The target is holo-[acyl-carrier-protein] synthase from a candidate division TA06 bacterium, and the binder is a 122-residue nanobody. The site is mostly helical, with aromatic and aliphatic side chains bordered by arginines and lysines. All structures and binding effects here are predicted, not measured.

Target sequence: MGITPKAGEEEIQVGIDLVEVGRVQRLIEKWGERFKRRVFTDGEIAFSETLKNKYQSYASRFCAKEALLKAIGTGLSHGVRWKDMEVVDDGRRKPSFSLEGRVAELVGERRVTLSLSHTSEYATAIVILS

Starting nanobody: QVQLQESGGGLVQAGGSLRLSCAASGNTDGIFVMGWYRQAPGKEREFVASIDYEGRTNYADSVKGRFTISRDNAKNTVYLQMNSLKPEDTAVYYCAVSFTLFAGRGGGYGYWGQGTQVTVSS

Predicted starting complex, target first:
Amino acid sequence: MGITPKAGEEEIQVGIDLVEVGRVQRLIEKWGERFKRRVFTDGEIAFSETLKNKYQSYASRFCAKEALLKAIGTGLSHGVRWKDMEVVDDGRRKPSFSLEGRVAELVGERRVTLSLSHTSEYATAIVILS
Amino acid sequence: QVQLQESGGGLVQAGGSLRLSCAASGNTDGIFVMGWYRQAPGKEREFVASIDYEGRTNYADSVKGRFTISRDNAKNTVYLQMNSLKPEDTAVYYCAVSFTLFAGRGGGYGYWGQGTQVTVSS
Repeated sequence: MGITPKAGEEEIQVGIDLVEVGRVQRLIEKWGERFKRRVFTDGEIAFSETLKNKYQSYASRFCAKEALLKAIGTGLSHGVRWKDMEVVDDGRRKPSFSLEGRVAELVGERRVTLSLSHTSEYATAIVILS
Repeated sequence: QVQLQESGGGLVQAGGSLRLSCAASGNTDGIFVMGWYRQAPGKEREFVASIDYEGRTNYADSVKGRFTISRDNAKNTVYLQMNSLKPEDTAVYYCAVSFTLFAGRGGGYGYWGQGTQVTVSS
């Protein structure tokens, strides 16, 4: 059936991102703790630092946050902060977001679905708001 | 909060050159991408050039080979060297910055300057 959605109906928003692990590693090495503390929560840092491939973990979380920003469409403006987005991934469950602050307000009551994948060289993420 | 101040605009004859500057101030740590857009009267704002924190550049086809973007990370300043200027380059030029890696040709910039006028006379 070819029904066009009416104006004002909620639409699915999607964001996808692809990031080189090496770029995130160089950012962390170049800007050190200032970059890590700006972008990642204490929980994300603590988890990533337990891993042999910690830069893959950092890159995946960075990529996930960029994908969410793409889905929302605002970027890091109007009070949106990196640390208001936390990727929750304990290795036993699907990764998900814990959101607060301005980004939580922009998402509202919509469902946020996150999927992550990576290789040694790349991290990718898709976020669906529905 | 970041604030952007453009400078270097003005009136120049066709074939001439100008160098635009844009200084970022305030909370500037983590500016990944800096770029230039322009808007001519009666037209939509259009992408001109961008440069990321590692020096990777992108250019609109209309300026490729004539314009060069560069940045000084110590000063948080982006430059646009505009050579071989044409009357079609007449526009208000806007500086933009992003704290994400995905900003560029297609947008995604969170902070914009007030603009500087470039007028190229024939």

Numbering is sequential along each chain, with no antibody scheme. Edited residues belong to the binder, and the residues they touch belong to the target.

## Step 1: position 111

Problem. Binder Y111, in CDR3, grazes target L76 and S77. Would Y111→T be a predicted upgrade for binding?

Solution. No, more of a wash. Threonine makes no steady contact, suggesting that the ring contributes little. The starting design remains the running best.

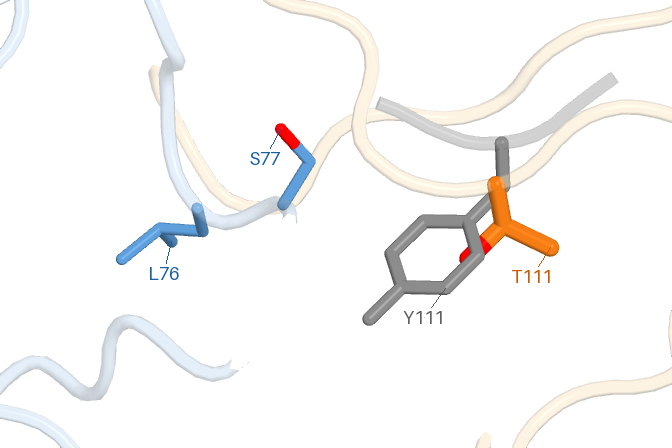
Y111→T near target L76 and S77, with the old side chain gray, the new one orange and target residues blue. Dashes in these pictures mark polar contacts in a single prediction; the discussion ignores those that don't recur across predictions.

## Step 2: position 30

Problem. G30, in CDR1, only brushes target W31. Is G30→F expected to increase affinity?

Solution. Yes, an increase is expected. The ring lies against W31, R34, F35 and R38, probably covering aromatic and arginine surfaces that glycine leaves bare. F30 joins the running best.

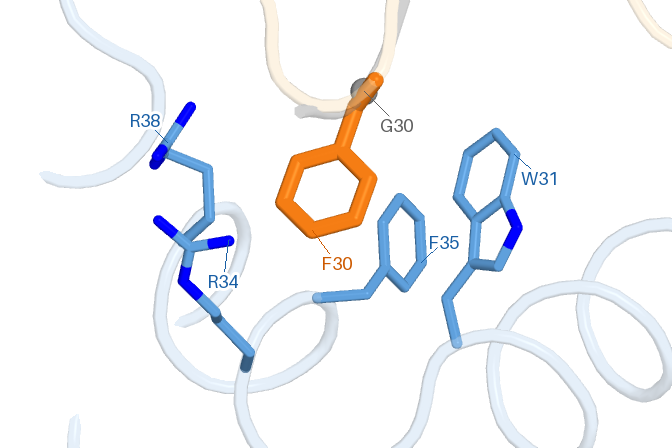
G30→F with target W31, R34, F35 and R38.

## Step 3: positions 53, 56 and 111

Problem. In CDR2, Y53 hydrogen-bonds to target R23 and touches L27 and W31, while R56 sits near the like-charged R23. Y111 rests on S77. Do Y53→F, R56→S and Y111→R leave predicted binding better or worse?

Solution. Neither; it looks about equal. F53 touches the same three residues, S56 has no steady partner and R111 skims S77. Any relief of repulsion brings no net gain, and the running best stands.

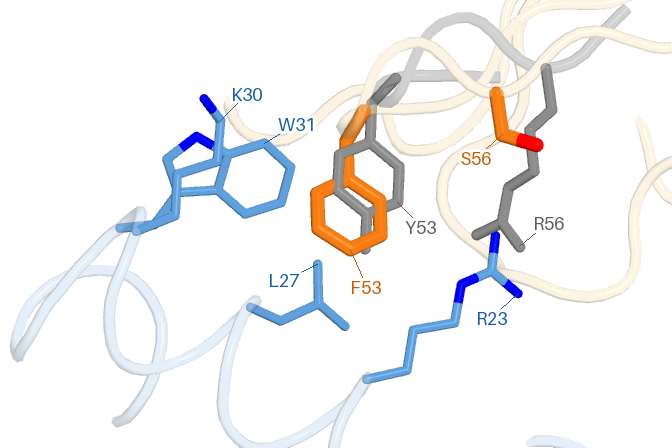
Y53→F and R56→S with target R23, L27, K30 and W31.

## Step 4: position 53

Problem. Y53 offers its hydroxyl to target R23 and its ring to L27 and W31. Would Y53→F alone be predicted to bind better or worse than the running best?

Solution. About the same. F53 contacts R23, L27, K30 and W31, so the hydrogen bond seems dispensable. The edit is not kept.

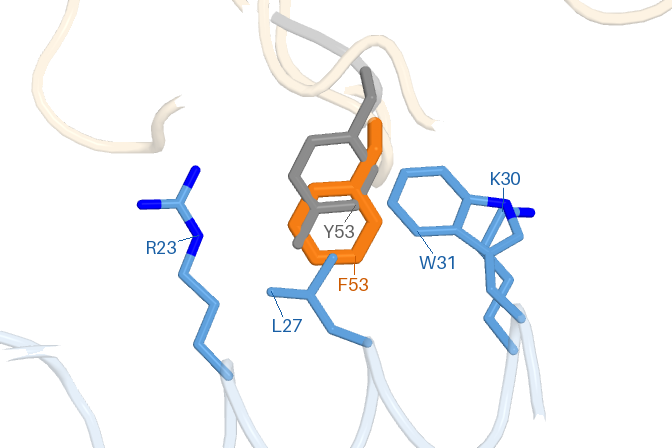
Y53→F with target R23, L27, K30 and W31.

## Step 5: positions 30, 32 and 53

Problem. F30 covers target W31, R34, F35 and R38; F32, also in CDR1, meets L27, W31, F35 and F62; Y53 bonds to R23. What is the predicted consequence of F30→G, F32→L and Y53→F?

Solution. Essentially unaltered binding. All three positions lose contacts, but binder R56 gains a salt bridge to target E20, which may compensate. Nothing is carried forward.

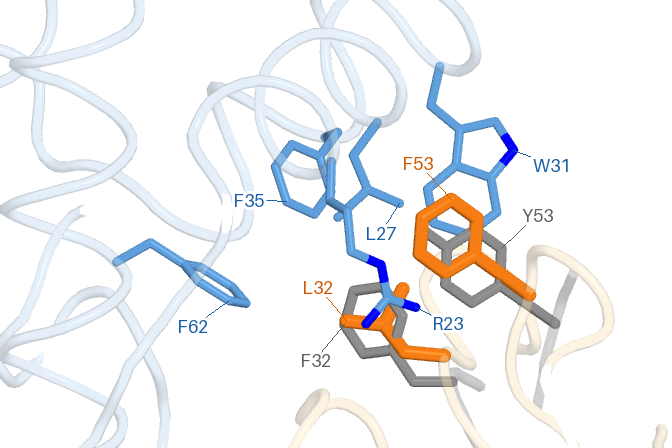
F32→L and Y53→F with target R23, L27, W31, F35 and F62.

## Step 6: positions 27, 30 and 102

Problem. Binder N27, in CDR1, grazes target R38, and F30 covers the W31 patch. F102, in CDR3, lies against E66, L69 and K70. Do N27→S, F30→D and F102→V favour or disfavour predicted binding?

Solution. They strongly disfavour it and are dropped. The binder cannot be placed reliably, so no contacts explain the result. Losing two interface rings at once is a plausible cause.

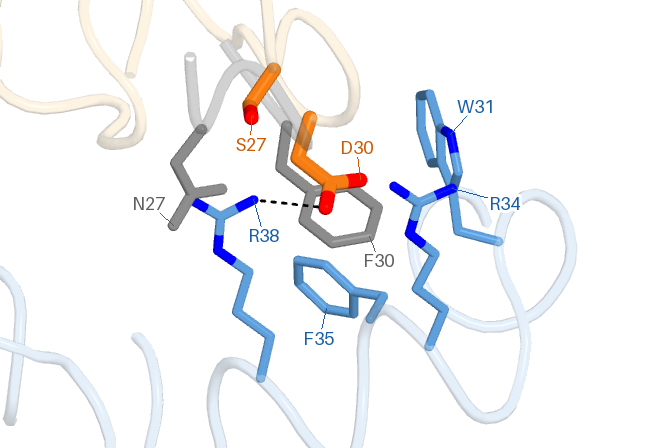
F30→D and N27→S with target W31, R34, F35 and R38.

## Step 7: positions 32, 53 and 102

Problem. F32 touches target L27, W31, F35 and F62; Y53 touches R23, L27 and W31; F102 touches E66, L69 and K70. Suppose someone swapped in F32→I, Y53→F and F102→W. Would that be a predicted upgrade?

Solution. Yes, an upgrade, and all three enter the running best. I32 keeps only L27 and W31, F53 spreads across R26, L27, K30 and W31, and W102 retains the old partners. Binder L101 also reaches L27. The nonpolar groups may fit together better, though this step credits no single edit.

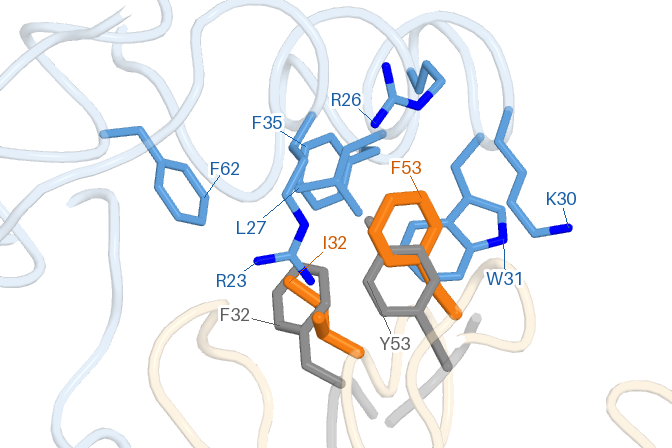
Y53→F and F32→I with target R26, L27, K30, W31, F35 and F62.

## Step 8: position 30

Problem. F30 sits against target W31, R34, F35 and R38. Is F30→G expected to increase affinity?

Solution. No; a large decrease is expected, so F30 stays. Glycine just skims W31 and F35, while binder D29 loses its R38 salt bridge and I32 loses W31. The ring probably steadies CDR1, although step 5 shows that the cost of removing it depends on the other residues present.

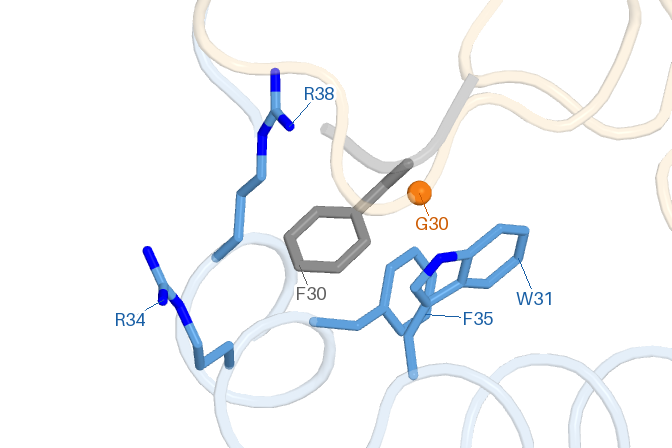
F30→G with target W31, R34, F35 and R38.

## Step 9: positions 30, 32 and 53

Problem. F30, I32 and F53 all touch target W31, and the latter two share L27. Tell me whether F30→I, I32→L and F53→Y leave predicted binding better or worse.

Solution. Much worse, and none is kept. I30 misses both arginines, L32 holds only L27, and Y53 touches L27 and bonds to the R23 backbone. Thinner coverage around W31 may be responsible.

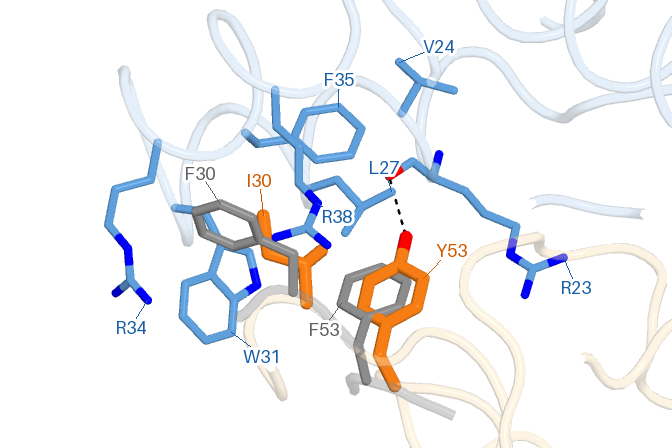
F30→I and F53→Y with target R23, L27, W31, R34, F35 and R38.

## Step 10: positions 29, 30 and 101

Problem. D29, in CDR1, forms salt bridges with target R34 and R38, which F30 also touches. L101, in CDR3, contacts R23, L27 and F62, and its backbone bonds to E66. Would a D29→N, F30→I, L101→F variant be predicted to bind better or worse?

Solution. Far worse than the running best, which stands. N29 hydrogen-bonds to R38, I30 loses R38, and F101 adds V19 and V24. Binder I32 loses W31 and W102 loses L69, hinting that the extra bulk disturbs its neighbours, though the edits are not separated.

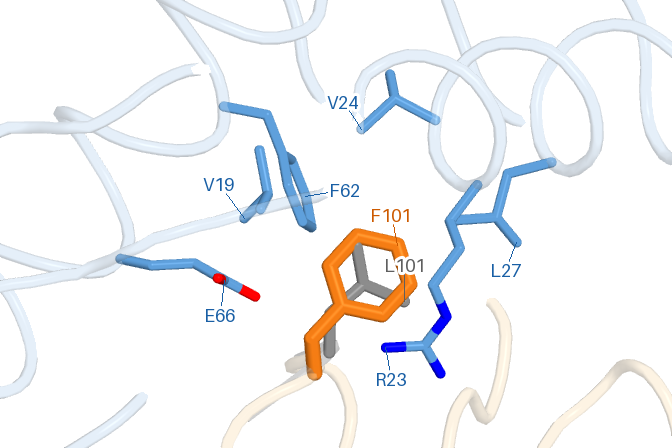
L101→F with target V19, R23, V24, L27, F62 and E66.

## Step 11: position 102

Problem. W102 rests against target E66, L69 and K70. Summarise the predicted binding consequence of W102→F.

Solution. About unaltered; W102 stays. Phenylalanine reaches the same partners, so either ring seems adequate. With step 4, this points indirectly to I32 as a source of the gain in step 7.

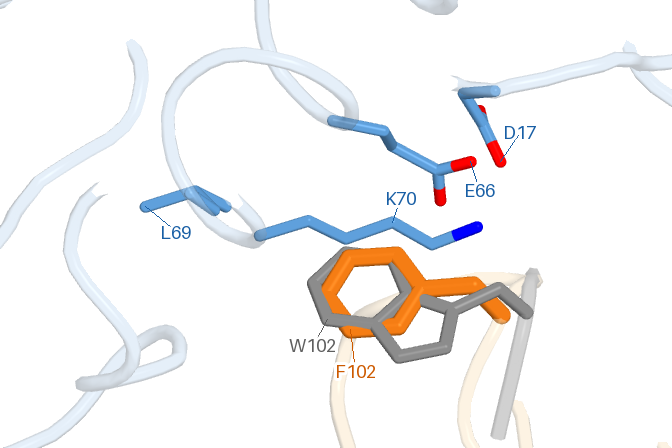
W102→F with target D17, E66, L69 and K70.

## Step 12: positions 30, 31 and 32

Problem. Binder F30 and I32 both contact target W31, which binder I31 only grazes. Do F30→W, I31→W and I32→L favour or disfavour predicted binding?

Solution. They disfavour it heavily and are discarded. W30 keeps only F35 and R38, the tryptophan at binder position 31 adds no firm contact, and L32 gains F62. The larger rings may fit this stretch poorly.

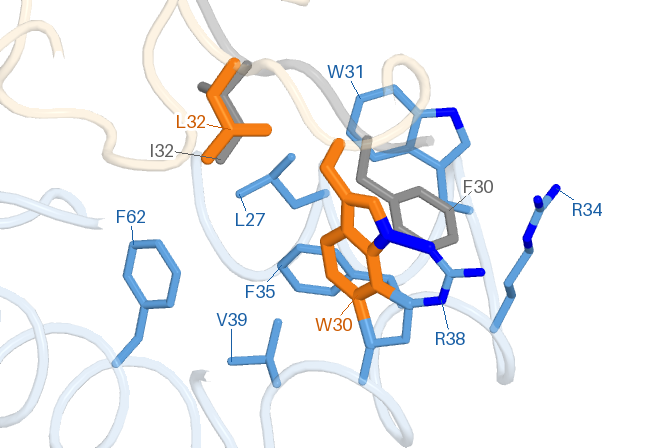
F30→W and I32→L with target L27, W31, R34, F35, R38 and F62.

## Step 13: position 30

Problem. F30 spans target W31, R34, F35 and R38. Would swapping in F30→L be a predicted upgrade?

Solution. No, a downgrade, and F30 remains. Leucine keeps three partners but loses R34. A flat ring probably suits these aromatic and guanidinium groups better than a branched chain.

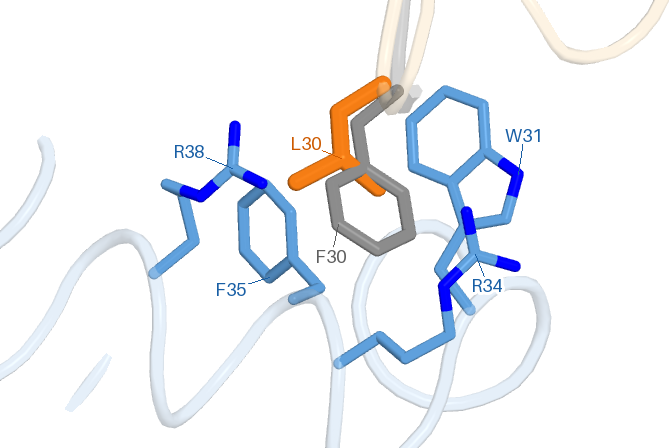
F30→L with target W31, R34, F35 and R38.

## Step 14: position 29

Problem. D29 pairs its charge with target R34 and R38. Is D29→S expected to increase affinity?

Solution. No; little change is expected, and D29 stays. Serine hydrogen-bonds to R34. The salt bridges may be worth little because water competes for the charges.

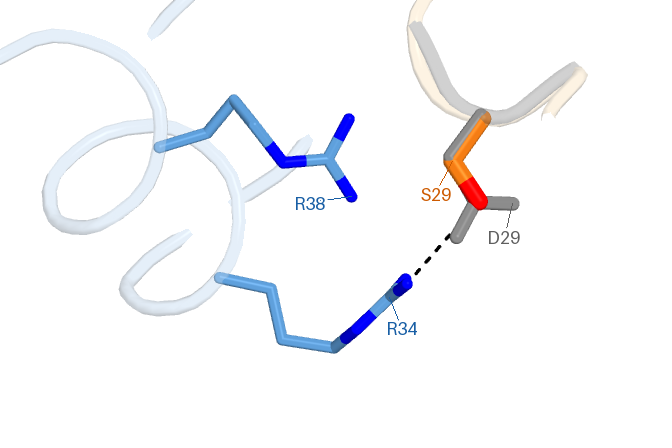
D29→S with target R34 and R38.

## Step 15: positions 54, 100 and 101

Problem. E54, in CDR2, forms salt bridges with target R23 and R26. In CDR3, T100 touches W82 and L101 meets R23, L27 and F62. Do E54→Y, T100→F and L101→N leave predicted binding better or worse?

Solution. Far worse; all are dropped. No trustworthy bound structure emerges to explain why. Lost charge pairing, crowding and a polar group in a nonpolar spot are all possibilities.

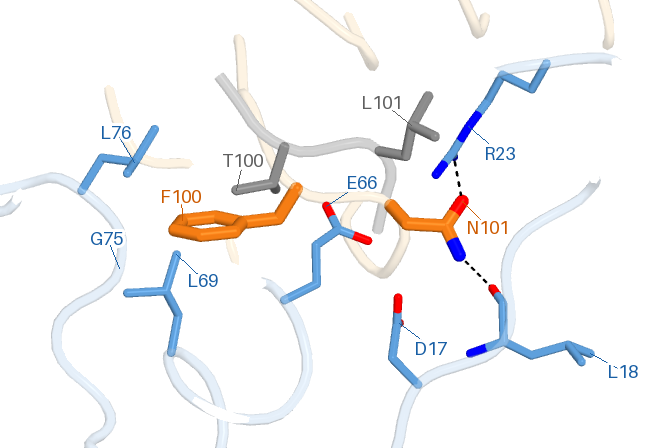
L101→N and T100→F with target R23, E66, L69 and L76.

## Step 16: positions 29, 30 and 111

Problem. D29 and F30 both engage target R34 and R38, while Y111 touches S77 and bonds to the L76 backbone. Would a D29→A, F30→H, Y111→G variant be predicted to bind better or worse?

Solution. Worse than the running best, which stands. A29 offers only a backbone bond to R38, and G111 has no steady contact. H30 retains all four partners, hydrogen-bonding to R38. Since positions 29 and 111 tolerate earlier edits, the more polar ring is a suspect, but it is not tested alone.

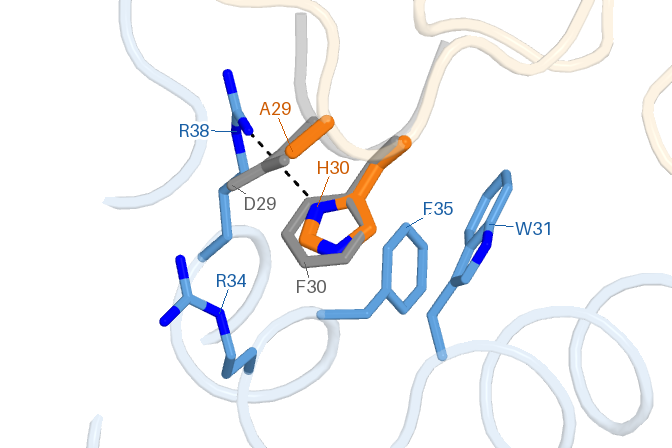
F30→H and D29→A with target W31, R34, F35 and R38.

## What this target wants

The best design comes from step 7 and carries G30→F, F32→I, Y53→F and F102→W. It is predicted to bind far better than the start, with a confidently modelled interface.

Final nanobody: QVQLQESGGGLVQAGGSLRLSCAASGNTDFIIVMGWYRQAPGKEREFVASIDFEGRTNYADSVKGRFTISRDNAKNTVYLQMNSLKPEDTAVYYCAVSFTLWAGRGGGYGYWGQGTQVTVSS

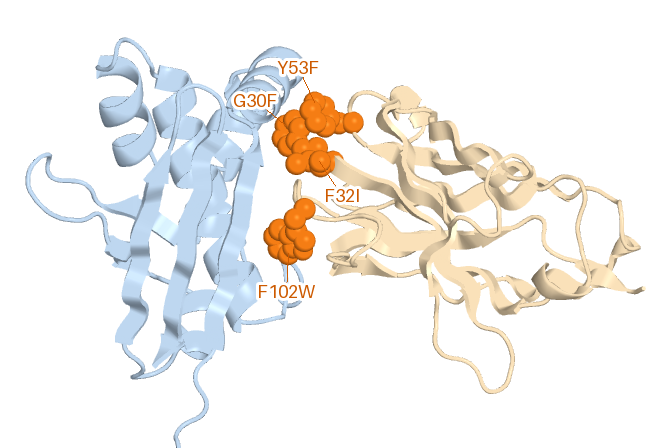
The final complex, with the target pale blue, the binder pale orange and side chains that differ from the start as orange spheres.

The predictions favour phenylalanine at binder position 30, against target W31, R34, F35 and R38, with isoleucine at 32 and an aromatic ring at 53 covering L27 and W31. In CDR3, they support leucine at 101 near F62 and either phenylalanine or tryptophan at 102 along E66, L69 and K70. Binder D52 and E54 complement target R23, though neither is tested alone. Positions 29 and 111 appear more forgiving.

In the final design, the predictions argue against glycine or leucine at 30. Other replacements there, and those tried at 101, fare poorly too, but only in combinations that leave the cause uncertain.